# Fitting a nanobody to the helix and loops of an archease domain

The surface this nanobody covers is built around a helix bearing several glutamates, with strands and loops on either side. It belongs to an archease domain-containing protein from an Acidimicrobiia bacterium. Every structure and binding outcome here comes from computer prediction, and none from a lab measurement.

Target sequence: MDAYRQIAPTVFVAFGVTLPELFEHAASAGFSLVADPATITPTYSWPVVAPGDTMDELLVNWIGELALVAHEEGIVPSFFVVDRLEEGGVQGSLSGLPRDQEDTGGRLHGLTDPKPSIVVVPDGFWAEVHFDHRQ

Starting nanobody: QVQLQESGGGLVQPGGSLRLSCAASGRTDNVLYMSWFRQAPGKEREFVAVAMVSNGRTFYADSVQGRFTVSRDDAKNTVYLQMNSLKPEDTAVYYCAISILFGPYRPERYWGQGTQVTVSA

Co-folded model of the target and the binder:
Amino acid sequence: MDAYRQIAPTVFVAFGVTLPELFEHAASAGFSLVADPATITPTYSWPVVAPGDTMDELLVNWIGELALVAHEEGIVPSFFVVDRLEEGGVQGSLSGLPRDQEDTGGRLHGLTDPKPSIVVVPDGFWAEVHFDHRQ
Amino acid sequence: QVQLQESGGGLVQPGGSLRLSCAASGRTDNVLYMSWFRQAPGKEREFVAVAMVSNGRTFYADSVQGRFTVSRDDAKNTVYLQMNSLKPEDTAVYYCAISILFGPYRPERYWGQGTQVTVSA
């Protein structure tokens, strides 16, 4: 199964063999709306941490924190790593390049309704994710 | 619209304790969580601890687990960081942050000005 598949302009189905991979692939899906990842060498890295009570809430907060860190640090990210995913929190990083003034891919703000519901299948995990992306 | 006032920093010897506090004022509807970060000279800002507003659940950086405790006072819109068994490596400016939801899941973050913690013999 592909890491993600776009099913509408701001809606993707993301897949991972593990929950950390699902989180990484959901992040890759969302930020593909901002820039082509093939054009962004993941040179600089920033840590990202988010709390949450359920895996669905953790996924929401993970994407929201990635969007905040990318904005605050002025980074166009192309690579995402989840180092720690457990009850109560997710910890990882985003990597990419500084945003220049000619970048016109808009801004990812996080997820929007409906809230994702992670589906467990024999081969892994998938979620339909709806992104808040603004031009 | 949101203002954060940090206090409690200072100079302490290794093995000592400090308690930081951060009071939030202004428009604090829909607070998702309150966090502590720190930045040592010449280093990137790093996560320390966070508390969720809805249920008080906490999460800590590995480097402070078991030594630091984050807590909240809902009535005062205040978050605390109790720092025990302090080490020289804990020397940094400590920043309070508050994450507020706009729309369904669109977080925005507001930062305090920081308070200096220095751990030296």

Residues are numbered sequentially along each chain, without an antibody numbering scheme. Each mutant makes one edit to the best design so far and is compared with that design.

## CDR1 and CDR2

Problem: Would Y33R, in CDR1, tighten or loosen the predicted grip on the target?

Solution: Loosen it, by a lot. The binder's Y33 rests against the target's P51 and E65 and hydrogen-bonds to E65. With arginine, no reliable pose emerges. A positive charge looks attractive beside a glutamate, but probably cannot replace a flat ring lying against proline.

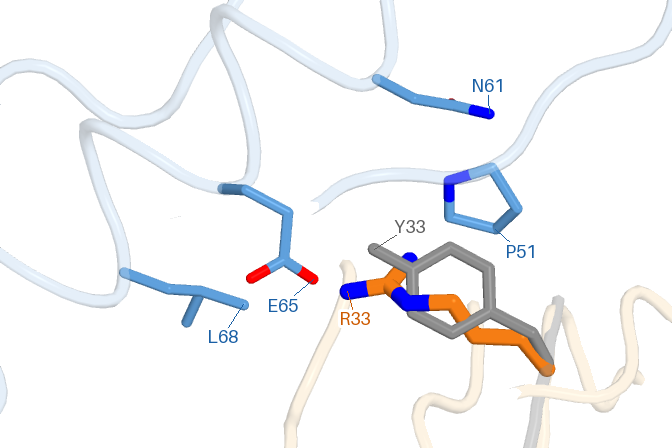
Y33R laid onto the earlier pose near P51, N61, E65 and L68, with the old side chain gray, the new one orange and target residues blue. These views use one predicted model apiece and draw its polar contacts as dashes; only those that persist from model to model count as bonds in the text.

Problem: Does M52G, in CDR2, make this a weaker predicted binder?

Solution: Yes, weaker. The methionine covers the target's P51 and G52, whereas glycine only grazes P51. The binder's P104 also loses contact with target D113. Some new packing appears elsewhere, but it apparently cannot repay the loss of a nonpolar side chain here.

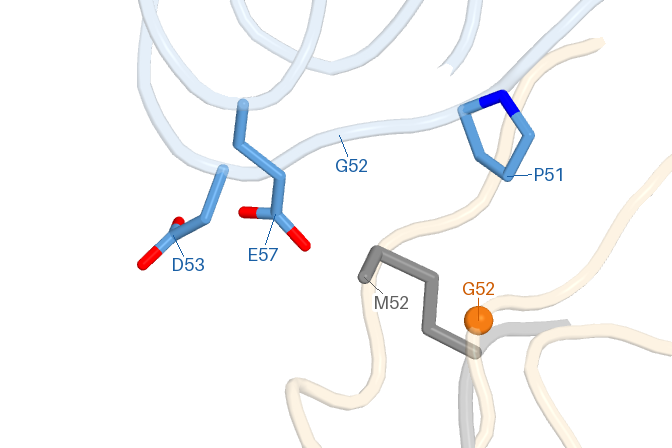
M52G beside the target's P51, G52, D53 and E57.

Problem: Going by the prediction, would you keep the Y33L mutant or drop it?

Solution: Drop it; modelled binding suffers badly, and the binder's placement becomes uncertain. Leucine is hydrophobic, but has neither a ring to lay against the target's P51 nor a hydroxyl for E65. Together with Y33R, this suggests the site needs tyrosine's shape, its hydrogen bond, or both.

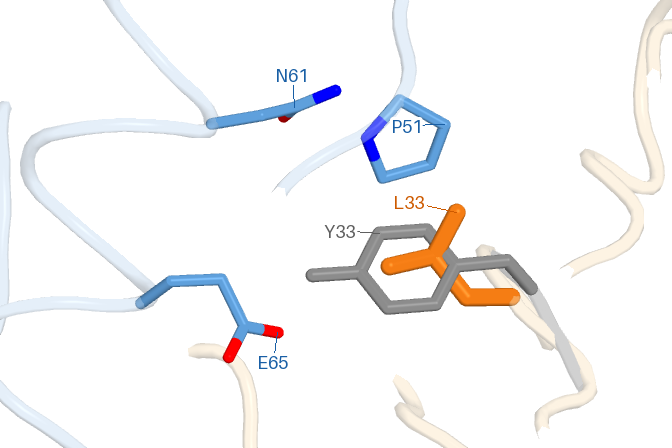
Y33L laid onto the earlier pose near the target's P51, N61 and E65.

Problem: Is S54L, in CDR2, expected to tighten or loosen the grip?

Solution: Loosen it sharply. The serine makes no lasting contact with the target, yet the leucine mutant has no trustworthy pose. The contacts don't explain this, though a bulkier residue might disturb the loop that presents the binder's N55 and R57 to target D53.

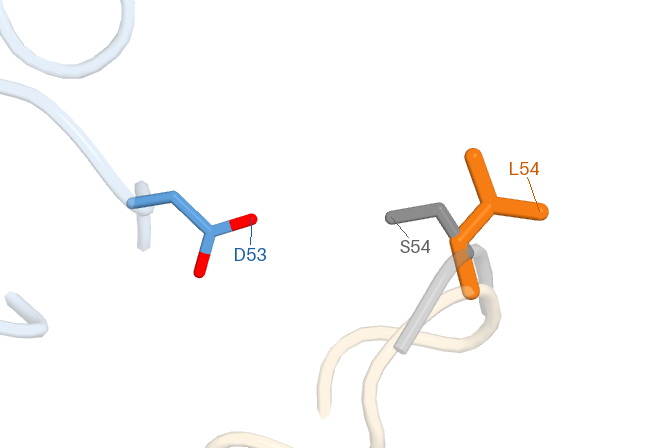
S54L near the target's D53.

## CDR3 and the neighbouring CDR2 contacts

Problem: Does L101R, in CDR3, weaken predicted binding?

Solution: No, it strengthens it, and this mutant becomes the best design so far. Neither leucine nor arginine touches the target steadily. Some contacts even disappear, including the salt bridge from binder E108 to target R107 and the hydrogen bond from binder W111 to target E72. The contacts leave the gain unexplained.

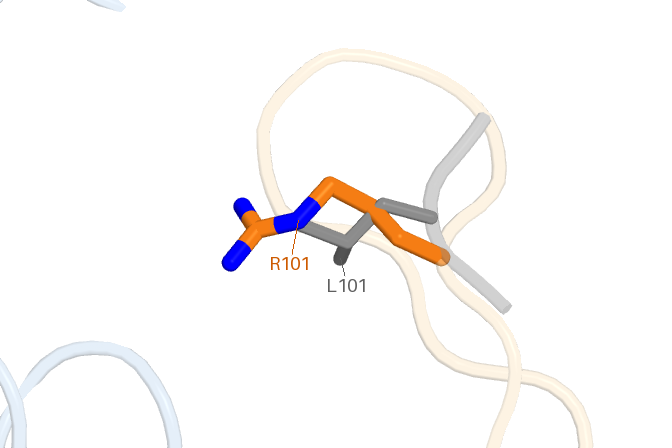
L101R, with no target residue close enough to be drawn.

Problem: Would the prediction have you keep or drop M52I?

Solution: Drop it; computed binding falls steeply. Isoleucine still meets the target's P51 but loses G52. Nearby, the binder's R57 leaves target G88, and its F59 leaves R84 and E86, although binder R101 gains a salt bridge to target E57. Isoleucine branches right next to the backbone, which may fit poorly where methionine is slim.

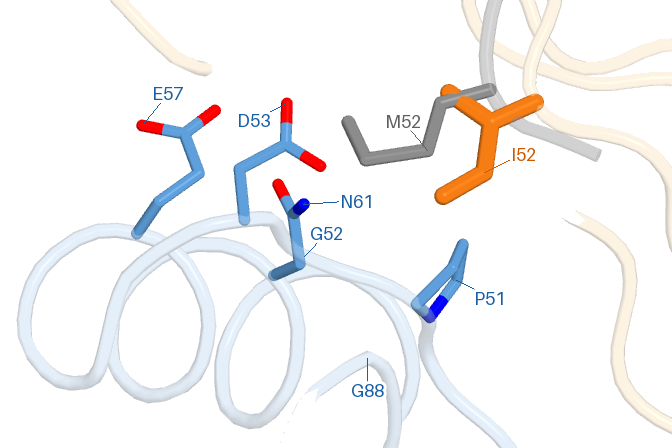
M52I with the target's P51, G52, D53, E57, N61 and G88.

Problem: Would Y105N, in CDR3, tighten or loosen the modelled grip?

Solution: Loosen it. The tyrosine lies against the target's V60, L111, T112, D113 and K115, and hydrogen-bonds to D113. Asparagine gives up that patch and merely brushes target H109, D132 and R134. It is probably too small and polar to cover the same surface.

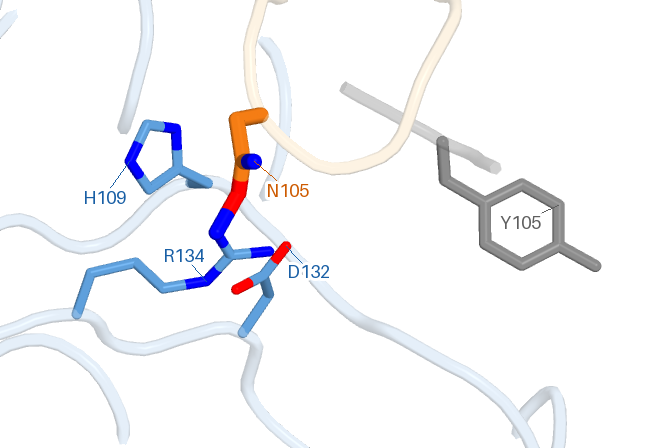
Y105N near the target's H109, D132 and R134, with the old binder laid onto the new pose.

Problem: Does P107H, in CDR3, make the nanobody a weaker binder in the prediction?

Solution: Yes, far weaker. The binder's P107 nestles against G64 and L68 on the target helix, and with histidine the complex has no dependable pose. Glycine's lack of a side chain lets a compact ring come close, so the larger histidine probably crowds the helix.

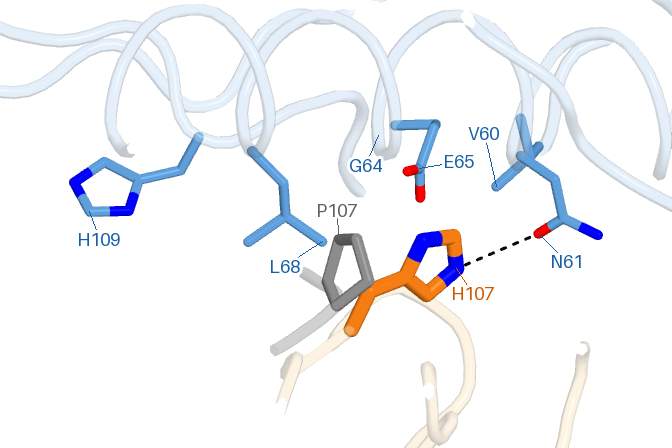
P107H with the target's V60, N61, G64, E65, L68 and H109.

Problem: On predicted binding, would you keep or drop P107E?

Solution: Drop it; binding is expected to suffer greatly, and again no convincing pose forms. Glutamate would bring a charge to the target's G64 and L68, close to the acidic E65. Both replacements also remove proline's backbone constraint, so loop shape may matter along with fit.

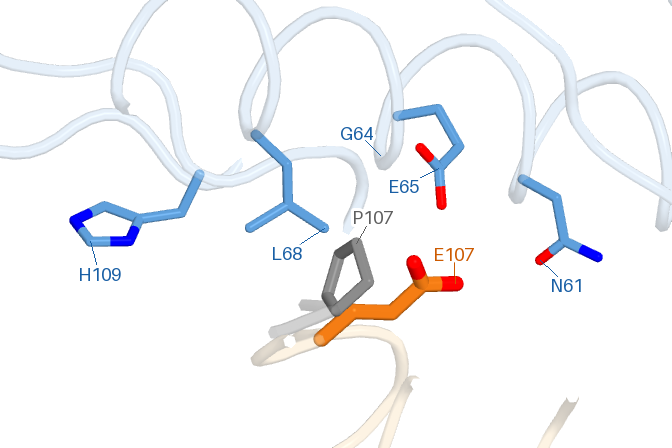
P107E with the target's N61, G64, E65, L68 and H109.

Problem: Is R106G, in CDR3, predicted to tighten or loosen the grip?

Solution: Tighten it, so the edit joins L101R in the best design so far. The arginine leans on the target's H109 but sits near the like charge of its R134. Glycine instead makes a backbone hydrogen bond to target D132. Relief from repulsion and a more pliable backbone may both help.

The surroundings shift too. Binder R101 now forms a salt bridge with target D113, the backbone of binder P104 bonds to target T112, and binder Y33 reaches target N61. Meanwhile, the binder's F59 and Y60 let go of target R84, and its Y105 leaves target V60.

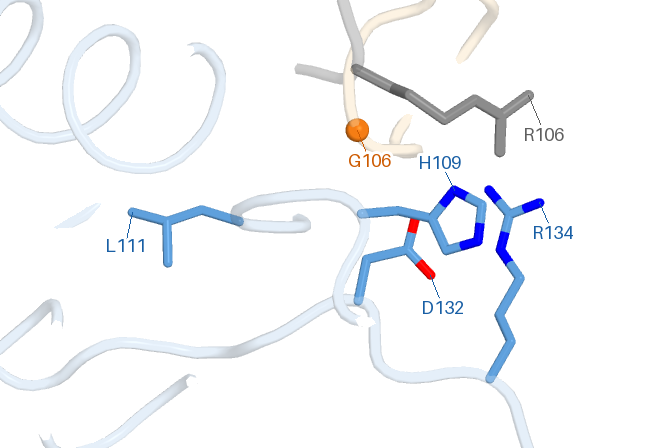
R106G with the target's H109, L111, D132 and R134.

## From the strand face to the helix

Problem: Does F59S, in CDR2, lower the predicted affinity?

Solution: Yes, it does. The phenylalanine spreads across the target's V49, E86, G88, G89 and Q91, while serine makes only glancing contact with V49. Binder R57 also loses its salt bridge to target E87. This glycine-rich surface seems to suit a broad ring that can lie close to the backbone.

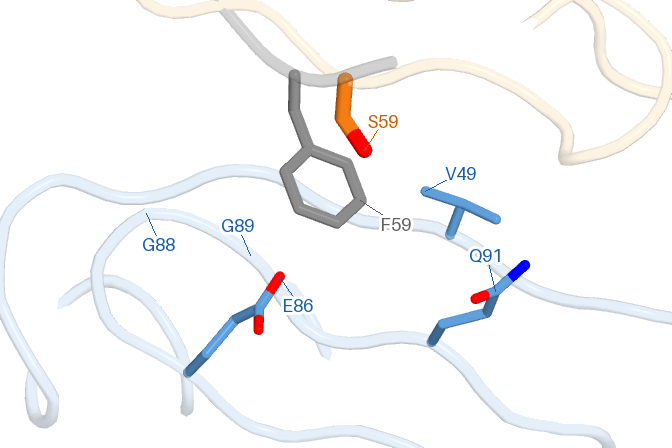
F59S with the target's V49, E86, G88, G89 and Q91.

Problem: Judging by the prediction, would you keep or drop R101S?

Solution: Either way; modelled binding hardly shifts, and the best design so far retains arginine. Serine loses the salt bridge to the target's D113 and finds no stable contact in its place. That bridge therefore seems to contribute little overall.

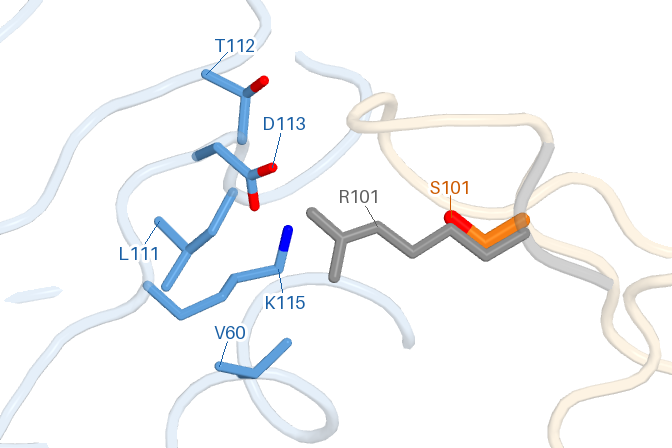
R101S near the target's V60, L111, T112, D113 and K115.

Problem: Would R109D, in CDR3, tighten or loosen the computed grip?

Solution: Loosen it drastically. The binder's R109 forms salt bridges with the target's E65 and E72 and lies against L68 between them. Aspartate yields no credible pose. It is short and negative, so it likely trades attraction for repulsion while also giving up the packing.

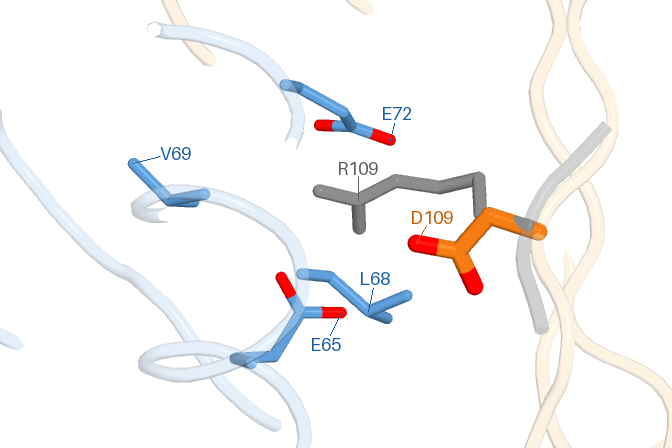
R109D laid onto the earlier pose by the target's E65, L68, V69 and E72.

## Side chains within CDR2 and CDR3

Problem: Does M52Q make this a weaker predicted binder?

Solution: Yes, weaker. Glutamine preserves methionine's contacts with the target's P51 and G52 and even adds a hydrogen bond to E57. A plausible reading is that moving a polar amide out of water and onto this patch costs more than the bond returns.

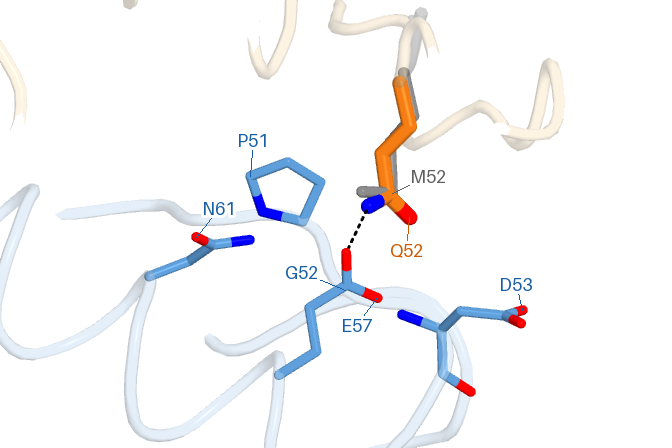
M52Q with the target's P51, G52, D53, E57 and N61.

Problem: Would you keep or drop R101N, given its prediction?

Solution: Drop it; expected binding is much worse. Like serine, asparagine loses the bridge to target D113, so that loss alone cannot be the reason. Here binder G106 also loses its bond to target D132, P104 leaves target D113, and Y33 leaves target N61, while contacts with target R84 return. Asparagine may favor a different CDR3 shape.

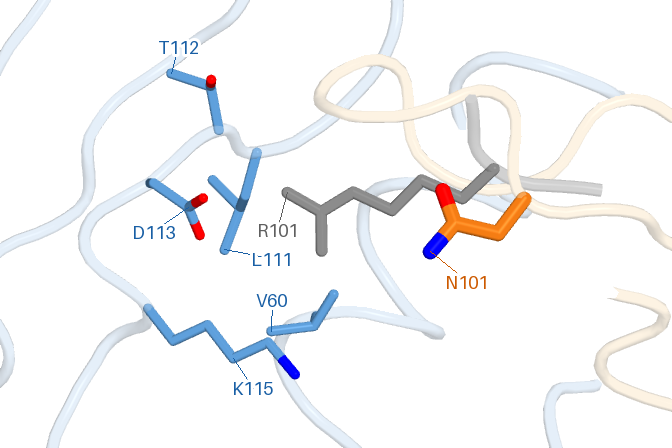
R101N near the target's V60, L111, T112, D113 and K115.

Problem: Is S99V, in CDR3, expected to tighten or loosen the grip?

Solution: Tighten it, and the edit is carried into the best design so far. Serine only skims the target's E65 and L68, whereas valine sits snugly against L68. Replacing a hydroxyl with a small hydrocarbon surface probably gives that leucine a better partner.

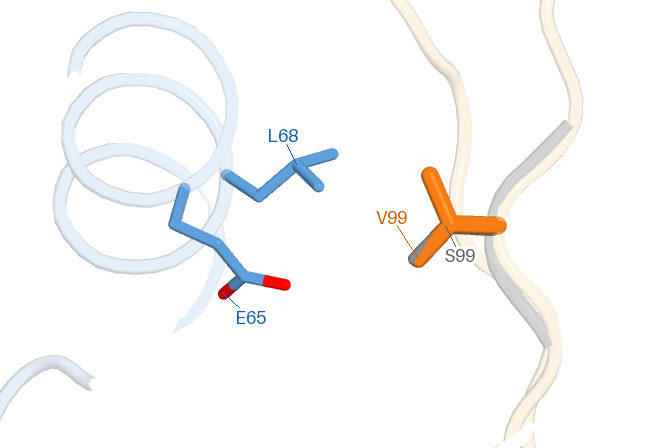
S99V beside the target's E65 and L68.

Problem: Does M52L make the nanobody a weaker binder in the model?

Solution: No, predicted binding is about the same, and methionine stays. Leucine maintains contact with the target's P51 and G52 and adds D53, while binder R57 regains target G88. Like methionine, it is nonpolar and unbranched next to the backbone, a combination that glycine, isoleucine and glutamine do not offer in a side chain.

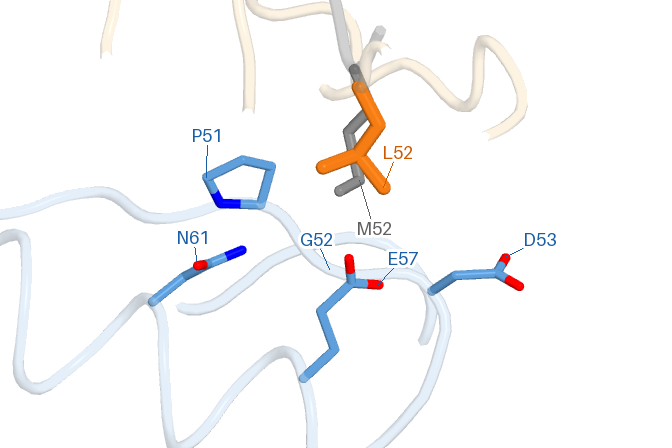
M52L with the target's P51, G52, D53, E57 and N61.

## What this target wants

The best design overall carries S99V/L101R/R106G, all in CDR3. It is predicted to bind far better than the starting nanobody, with a confidently modelled interface.

Final nanobody: QVQLQESGGGLVQPGGSLRLSCAASGRTDNVLYMSWFRQAPGKEREFVAVAMVSNGRTFYADSVQGRFTVSRDDAKNTVYLQMNSLKPEDTAVYYCAIVIRFGPYGPERYWGQGTQVTVSA

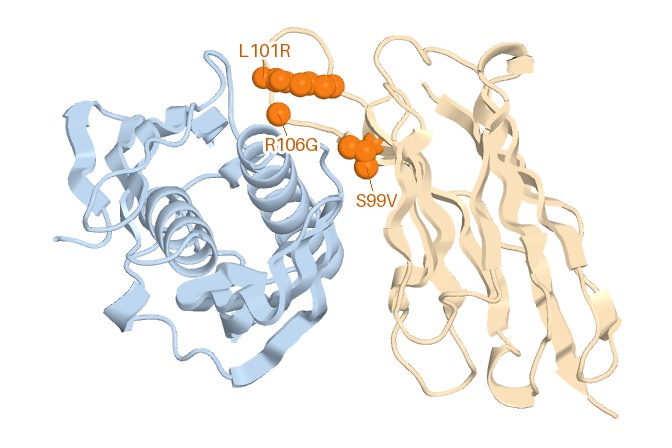
The final complex, with the target pale blue, the binder pale orange and side chains that differ from the start as orange spheres.

Along the target helix, the predictions favor close packing paired with positive charge. The binder's V99, P107 and R109 gather around target L68, with the proline over G64 and the arginine reaching E65 and E72. Avoid an acid at binder position 109, and histidine or glutamate at 107.

Around the target's P51 and the strand face, they favor tyrosine at binder position 33, methionine or leucine at 52, and phenylalanine at 59. Shrinking these side chains drastically is costly, and neither a potential salt bridge at 33 nor an added hydrogen bond at 52 makes up for the change in packing. The binder's N55, R57 and D62 add polar contacts with target D53, E87 and R84, though no mutant tests them.

On the side bearing the target's D113 and R134, the predictions favor glycine over arginine at binder position 106. They also prefer tyrosine to asparagine at 105, although that comparison predates R106G and the tyrosine is not among the final design's main contacts.

Finally, binder positions with little direct contact still call for care. The predictions favor serine over leucine at 54, and arginine or serine at 101, where asparagine should be avoided.